Researcher: One lysine of the target sits amid two acids and three aromatic side chains of the starting design. The target is superinfection immunity protein from a Verrucomicrobiaceae bacterium, possibly just one domain of it, and the design is an 86-residue minibinder.

Target: MTPKQAVRWEKHRDDGKEWYVLLWGIFAYGVPMVAFWTLYFRYTAPEMGLPRAILTNMAIHLTCGFFLGILMWGSGERKYLKYRAGLKKADARQTTTSES

Starting design: PLSDYSDEELKRLERLAKENGYDAEKEQAKDNALDNGFILYFYYYDGFYPGFYFFYYELYQYYYAEWWLRENGFTDEEIRAALRKW

Predicted complex (target, then binder):
């Protein structure tokens, strides 16, 4: 994780996991996927009907987006915790060396 | 918070961390490889076992983070505090 990425991730941490999953899992991924696949089924399987296509795709893609958001949060936390721990370990050793 | 540090201070800390066994660029390359493996597996196998993959990968990330912190000498209390927001 780069310094800029770490600073940006701290901002996401301050906003909370629930908001992150809603924003990036549901709205950034899930809603666009619902829109795309509903249009795809309207072109390729118009006999399904628009209400059924929308509800089916909402059930699938919003659920997938929710879990994807959770996994993306876990990835960000893994990278951030490693970065902070690495810096903390170095800082602690610096303090010990300076205590002579 | 990291935002209180200047870019020069962070670079100094990263160099010091590298001397103490934490190479930020090497760890980033490992993390990118892990994320790319997730993407390839998700893309290739999503139609078969998406539920198992999500559950397995989330559990793996959590225990990998715990293992990594323990391997680097952090106490159980420090690890618990670090993982509180997971």
């Amino acid at each position: 994780m780069t310094p800029k990425q770490a600073v940006r991730w701290e901002k996401h941490r301050d906003d909370g996991k629930e908001w992150y999953v809603l924003l990036w899992g549901i709205f950034a991924y899930g809603v666009p996927m619902v829109a795309f696949w509903t249009l795809y089924f309207r072109y390729t399987a118009p006999e399904m009907g628009l209400p059924r296509a929308i509800l089916t795709n909402m059930a699938i893609h919003l659920t997938c987006g929710f879990f994807l958001g959770i996994l993306m949060w876990g990835s960000g936390e893994r990278k951030y915790l490693k970065y902070r721990a690495g810096l903390k370990k170095a800082d602690a050793r610096q303090t010990t060396t300076s205590e002579s | 918070p990291l935002s209180d540090y200047s870019d020069e201070e962070l670079k100094r800390l990263e160099r010091l961390a590298k001397e103490n066994g934490y190479d930020a660029e090497k760890e980033q390359a490992k993390d990118n490889a892990l994320d790319n493996g997730f993407i390839l597996y998700f893309y290739y196998y999503d139609g078969f076992y998406p539920g198992f993959y999500f559950f397995y990968y989330e559990l793996y990330q959590y225990y990998y983070a715990e293992w990594w912190l323990r391997e680097n000498g952090f106490t159980d209390e420090e690890i618990r505090a670090a993982l509180r927001k997971w």

Modeller: That lysine is K82, on a helix that also presents the basic R78 and K79 and, further back, the hydrophobic F67 and L71. Structures and changes in binding are all predictions here, not measurements. Each step edits the best binder so far, the template, and is compared with it.

Researcher: What comes of Y22S, A82M and K85R?

Modeller: The variant is far inferior by the score. Binder loop residue Y22 lay against target K82, Y83 and G86, a surface serine is probably too small to cover. But the variant has no reliable placement, and the three edits cannot be separated.

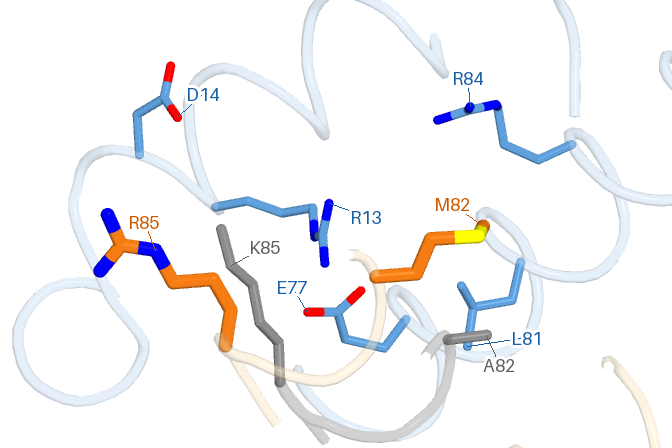
K85R and A82M near target R13, E77 and L81, with old side chains gray, new ones orange and target residues blue. These views use one predicted model apiece and draw its polar contacts as dashes; the text follows the consensus of the predictions, so the two can differ.

Researcher: And Y22D with A24M and E27W?

Modeller: Far inferior by the score, with no trustworthy pose. Binder E27, in helix 2, formed a salt bridge with target K82, which tryptophan cannot do. With the ring at 22 also gone, that lysine may lose two partners at once.

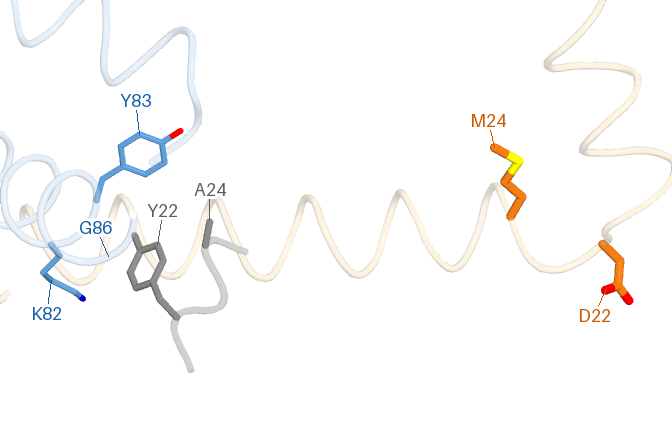
Y22D and A24M, laid onto the template's pose, by target K82, Y83 and G86.

Researcher: D31S alone?

Modeller: By the score it is far inferior, and the docking becomes uncertain. From helix 2, binder D31 bridged both R78 and K82 of the target and touched K79. A neutral serine presumably leaves that cluster of positive charges poorly compensated.

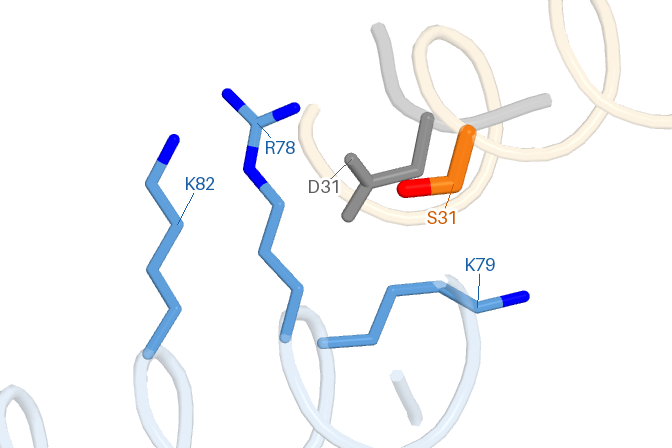
D31S with target R78, K79 and K82.

Researcher: What about K85W alone?

Modeller: It is far inferior by the score, and no dependable pose emerges. Binder K85, in the terminal loop, hydrogen-bonded to target W73 through its backbone. Tryptophan has that backbone too, so the contact does not explain the loss.

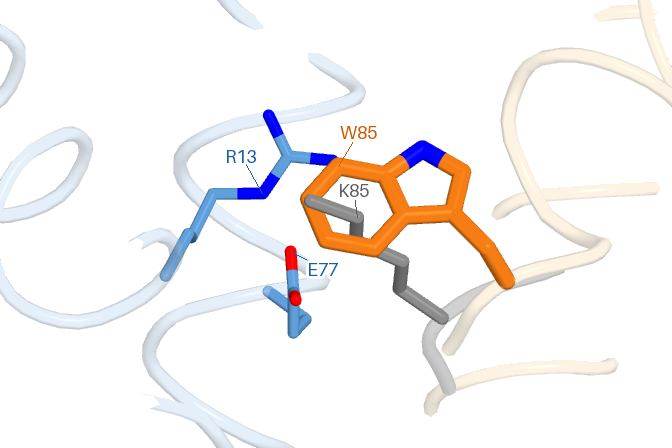
K85W with target R13 and E77.

Researcher: Next are E58Q, Q61H and K85R.

Modeller: That set is inferior by the score. In binder helix 3, E58 rested on target L71, while Q61 hydrogen-bonded to R78 and the backbone of L71 and S75. Histidine may not reproduce that network, but the pose is too uncertain to tell.

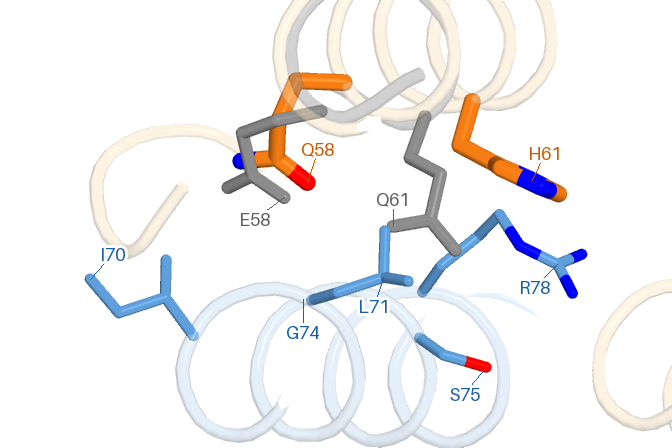
Q61H and E58Q with target I70, L71, S75 and R78.

Researcher: How do Q61L, A82Y and W86E fare?

Modeller: They are far inferior by the score, without a credible placement. Leucine cannot make the side-chain hydrogen bonds of binder Q61, and glutamate lacks the broad ring that binder W86 laid across target G74, E77 and R78. Either loss could matter.

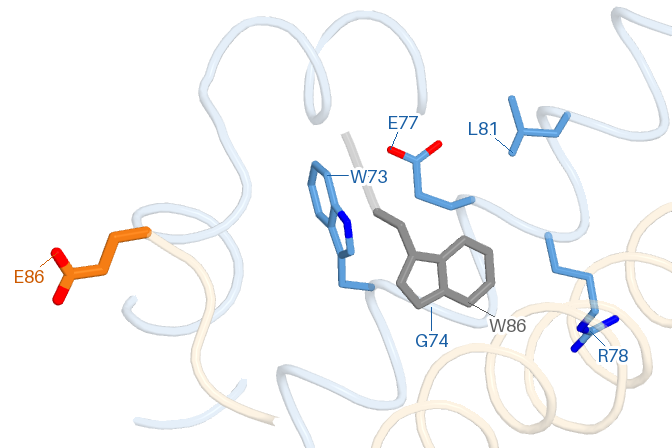
W86E, laid onto the template's pose, by target G74, E77 and R78.

Researcher: R12E, E58Q and K85W?

Modeller: By the score, this variant is far inferior, and its pose is unresolved. Binder R12, in helix 1, had no lasting hold on the target. K85W does similar damage alone, so little is learned about the other two.

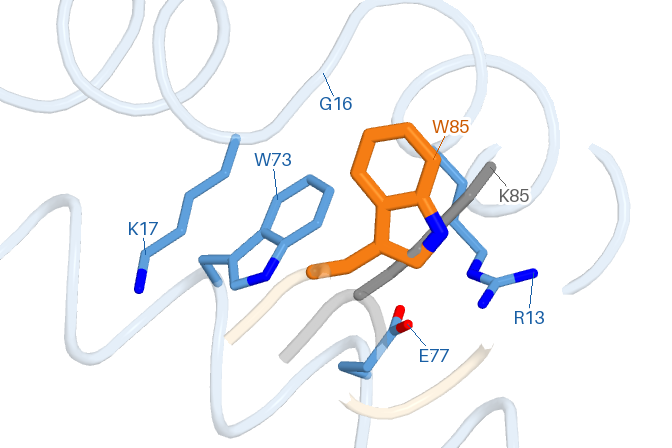
K85W with target R13, K17, W73 and E77.

Researcher: What happens with A17V, E78N and W86F?

Modeller: The result is far inferior by the score, with no convincing pose. Binder A17 and E78 only grazed the target, whereas W86 lay against its helix. A smaller ring may cover too little there, though W86F is not isolated.

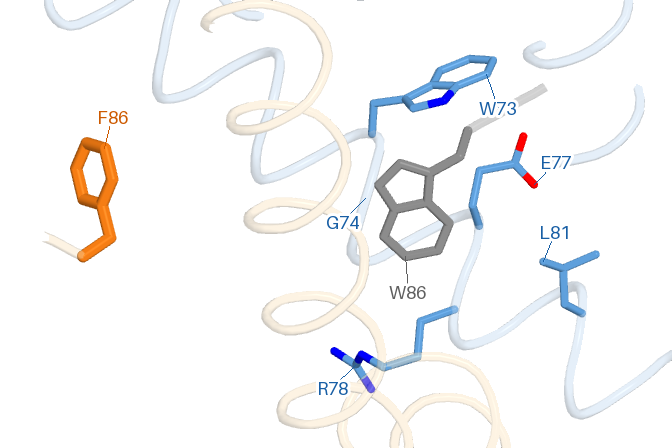
W86F, laid onto the template's pose, by target G74, E77 and R78.

Researcher: And E58Q, Q61N and K85W?

Modeller: Far inferior by the score, and the placement is doubtful. Asparagine keeps the amide of binder Q61 on a shorter arm, which might not span target L71 and R78. K85W, however, could account for the whole drop.

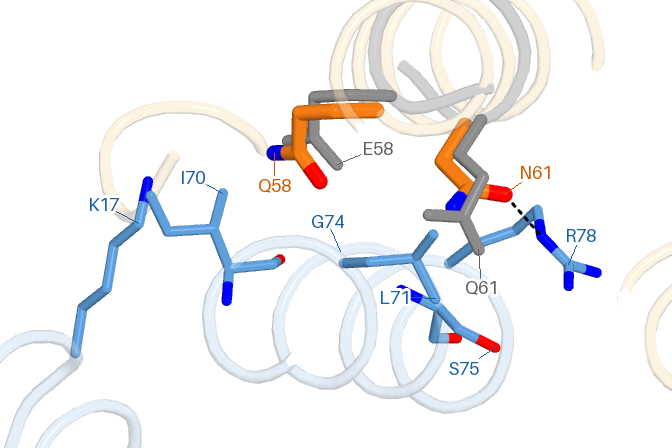
Q61N and E58Q with target L71, S75 and R78.

Researcher: What of S3I, Y57F and E58N?

Modeller: The trio is superior by the score and becomes the template. Binder I3 settles against target V7, which serine only brushed. F57 keeps the contact with target L71, and N58 reaches I70 as well as L71. Elsewhere, binder F42 meets target L68 and binder D46 meets Y29 and M33, while binder Q61 loses its bond to S75. More hydrophobic contact and one less charge beside a nonpolar patch plausibly help, but no single edit can be credited.

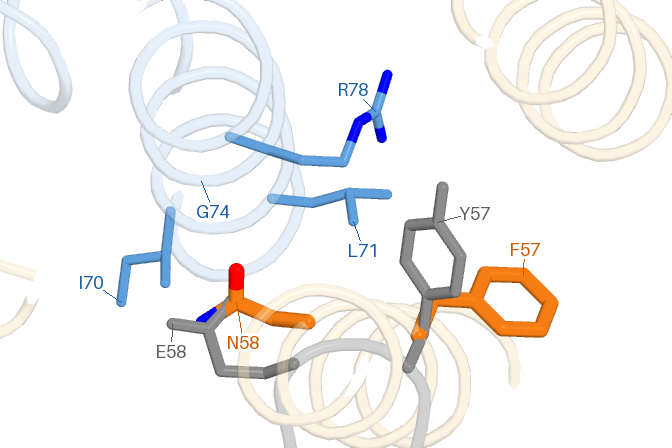
E58N and Y57F with target I70, L71, G74 and R78.

Researcher: Y43F alone?

Modeller: It is about level by the score, so the template stays. Neither ring at this helix 2 position holds the target steadily. Binder D46 loses its contacts with target Y29, M33 and H61, which suggests they contribute little.

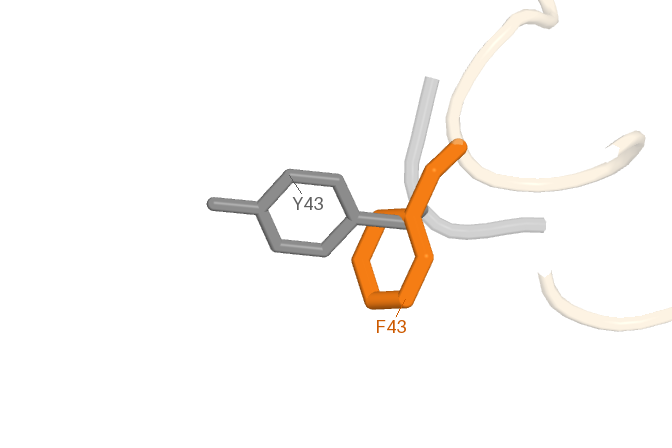
Y43F, with no target residue close enough to be drawn.

Researcher: And Y43F together with K30E and Y49H?

Modeller: This combination is superior by the score, and all three are carried forward. Binder positions 30 and 43 stay off the target, while H49, in a loop, now brushes target I60. Binder P50 gains target C64 and binder N72 bonds to K89, though a few contacts fade, including binder F42 with target L68. Since Y43F alone changed little, the other two are likelier contributors. K30E may make the binder's charge better suited to a basic target.

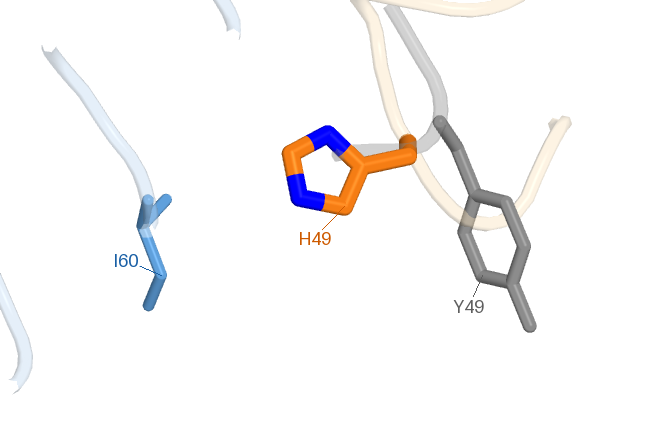
Y49H with target I60.

Researcher: P50E, G51E and N72A?

Modeller: They are far inferior by the score, and the pose is no longer dependable. Binder P50 and G51 begin helix 3 beside target C64, a nonpolar setting that probably suits two acids poorly. Alanine also cannot keep the side-chain bond from binder N72 to target K89.

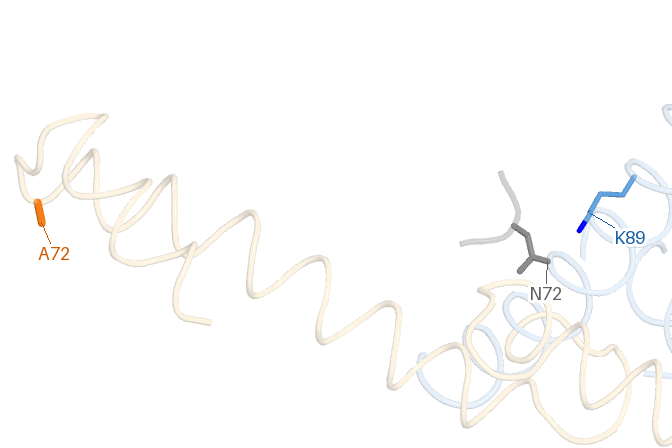
N72A, laid onto the template's pose, by target K89.

Researcher: What about W68F, E78D and L83I?

Modeller: By the score they are far inferior, with no secure docking. Binder W68 covered target K82 and A85, and binder E78, in helix 4, paired with K88 in this template. Both replacements keep the chemistry but shorten the reach, which may be the trouble.

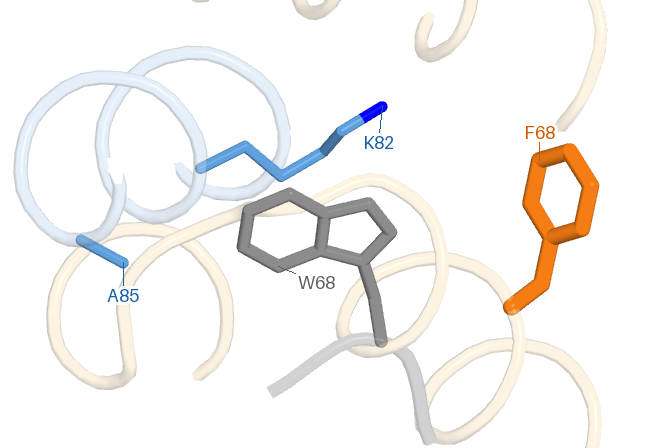
W68F, laid onto the template's pose, by target K82 and A85.

Researcher: How does K85W do on this template?

Modeller: It is far inferior by the score. The backbone bond to target W73 survives, and a positive charge near target R13 disappears, which might seem helpful. Yet far away, binder E14 loses its hydrogen bond and packing with target Y83. The bulky ring may shift the whole binder, but the local contacts give no explanation.

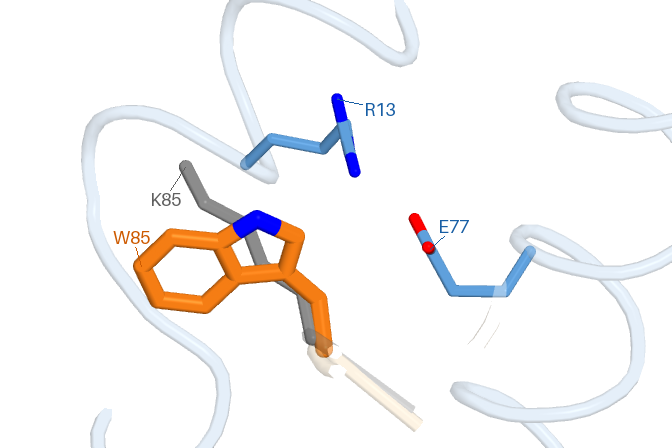
K85W with target R13 and E77.

Researcher: Y22H, D31K and K85Q?

Modeller: That variant is far inferior by the score and cannot be placed with confidence. D31K puts a positive charge where an acid paired with target R78 and K82. Repulsion is a likely cause, consistent with D31S, although the other edits may contribute.

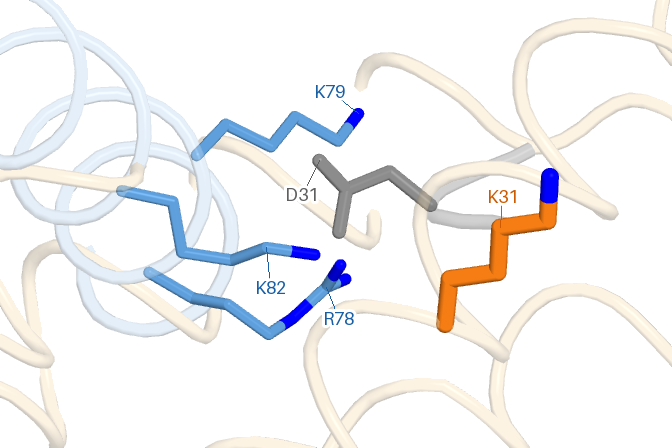
D31K, laid onto the template's pose, by target R78, K79 and K82.

Researcher: And L2M, E14A and F54Y?

Modeller: Far inferior by the score. Binder L2 nestled among target A6, E10, Y83 and R84, whereas methionine only skims E10. A14 gives up the glutamate's contacts with target P3 and Y83. Y54 keeps the same hydrophobic partners, so the losses at 2 and 14 seem likelier causes, though its hydroxyl could also be unwelcome.

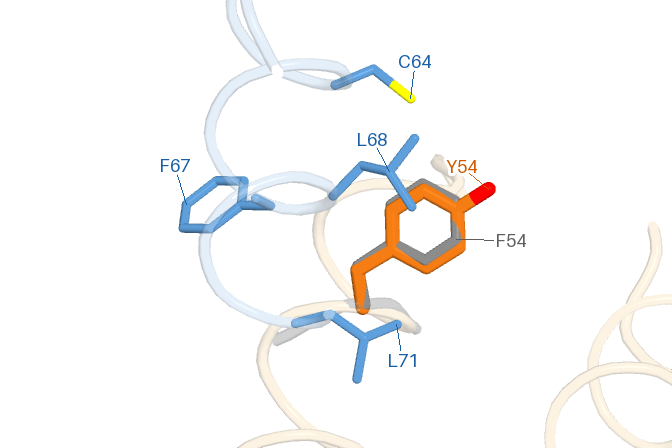
F54Y with target C64, F67, L68 and L71.

Researcher: What follows from E27Q, Q28R and L69P?

Modeller: The design is far inferior by the score, and its position is unsettled. E27Q removes a salt bridge to target K82, Q28R adds positive charge facing a basic target, and proline at 69 probably disrupts binder helix 3. Any could be responsible.

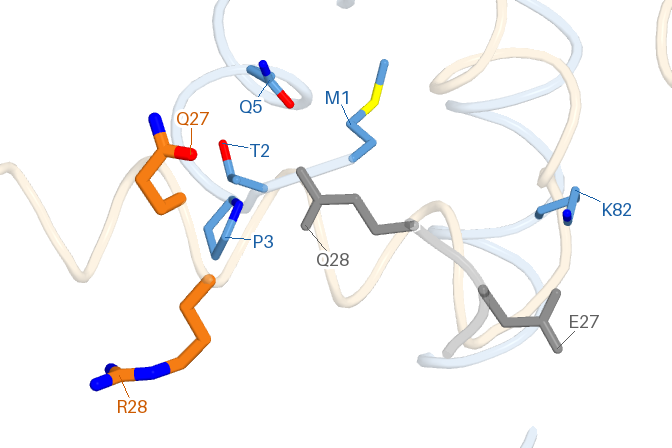
Q28R and E27Q, laid onto the template's pose, by target M1, Q5 and K82.

Researcher: F57Y alone?

Modeller: It is superior by the score and is kept, restoring the starting residue. Both rings rest on target L71, and binder E27 regains packing against target K82. No hydrogen bond appears for the hydroxyl, so the cause is unclear. It hints that the earlier gain came from S3I or E58N rather than Y57F.

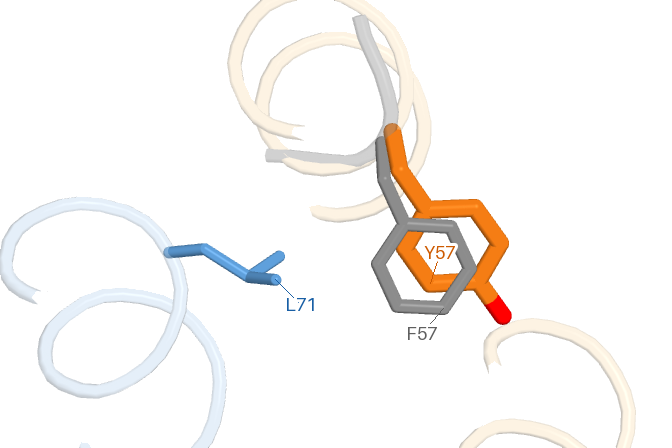
F57Y with target L71.

Researcher: Which design is best overall?

Modeller: This one, with S3I, K30E, Y43F, Y49H and E58N. It is far superior to the start by the score, and its predicted interface is confident.

Final design: PLIDYSDEELKRLERLAKENGYDAEKEQAEDNALDNGFILYFFYYDGFHPGFYFFYYNLYQYYYAEWWLRENGFTDEEIRAALRKW

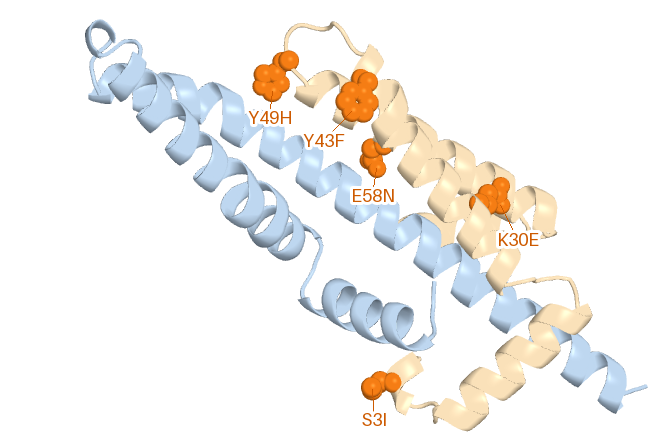
The whole final complex, target pale blue and binder pale orange, with side chains that differ from the start as orange spheres.

Researcher: So what does this target want from a binder?

Modeller: The predictions favor acids facing target R78, K79 and K82, at binder positions 27, 31 and 35, with D31 the best supported. Aromatic Y22, Y64 and W68 flank K82, while Q61 and W86 sit by R78.

The nonpolar stretch from target C64 to L71 is matched by binder F38, F54, F55 and Y57, with neutral N58 and H49 at its edges. Binder L2, I3 and E14 hold the target's first helix and Y83 through hydrophobic packing and hydrogen bonds.

The predictions disfavor removing the acid at binder 31 or placing tryptophan at 85. Less certainly, since these edits came in groups, they disfavor shrinking the rings at 22, 68 and 86, replacing L2, E14 or Q61, and putting acids beside the nonpolar stretch or proline in the middle of helix 3.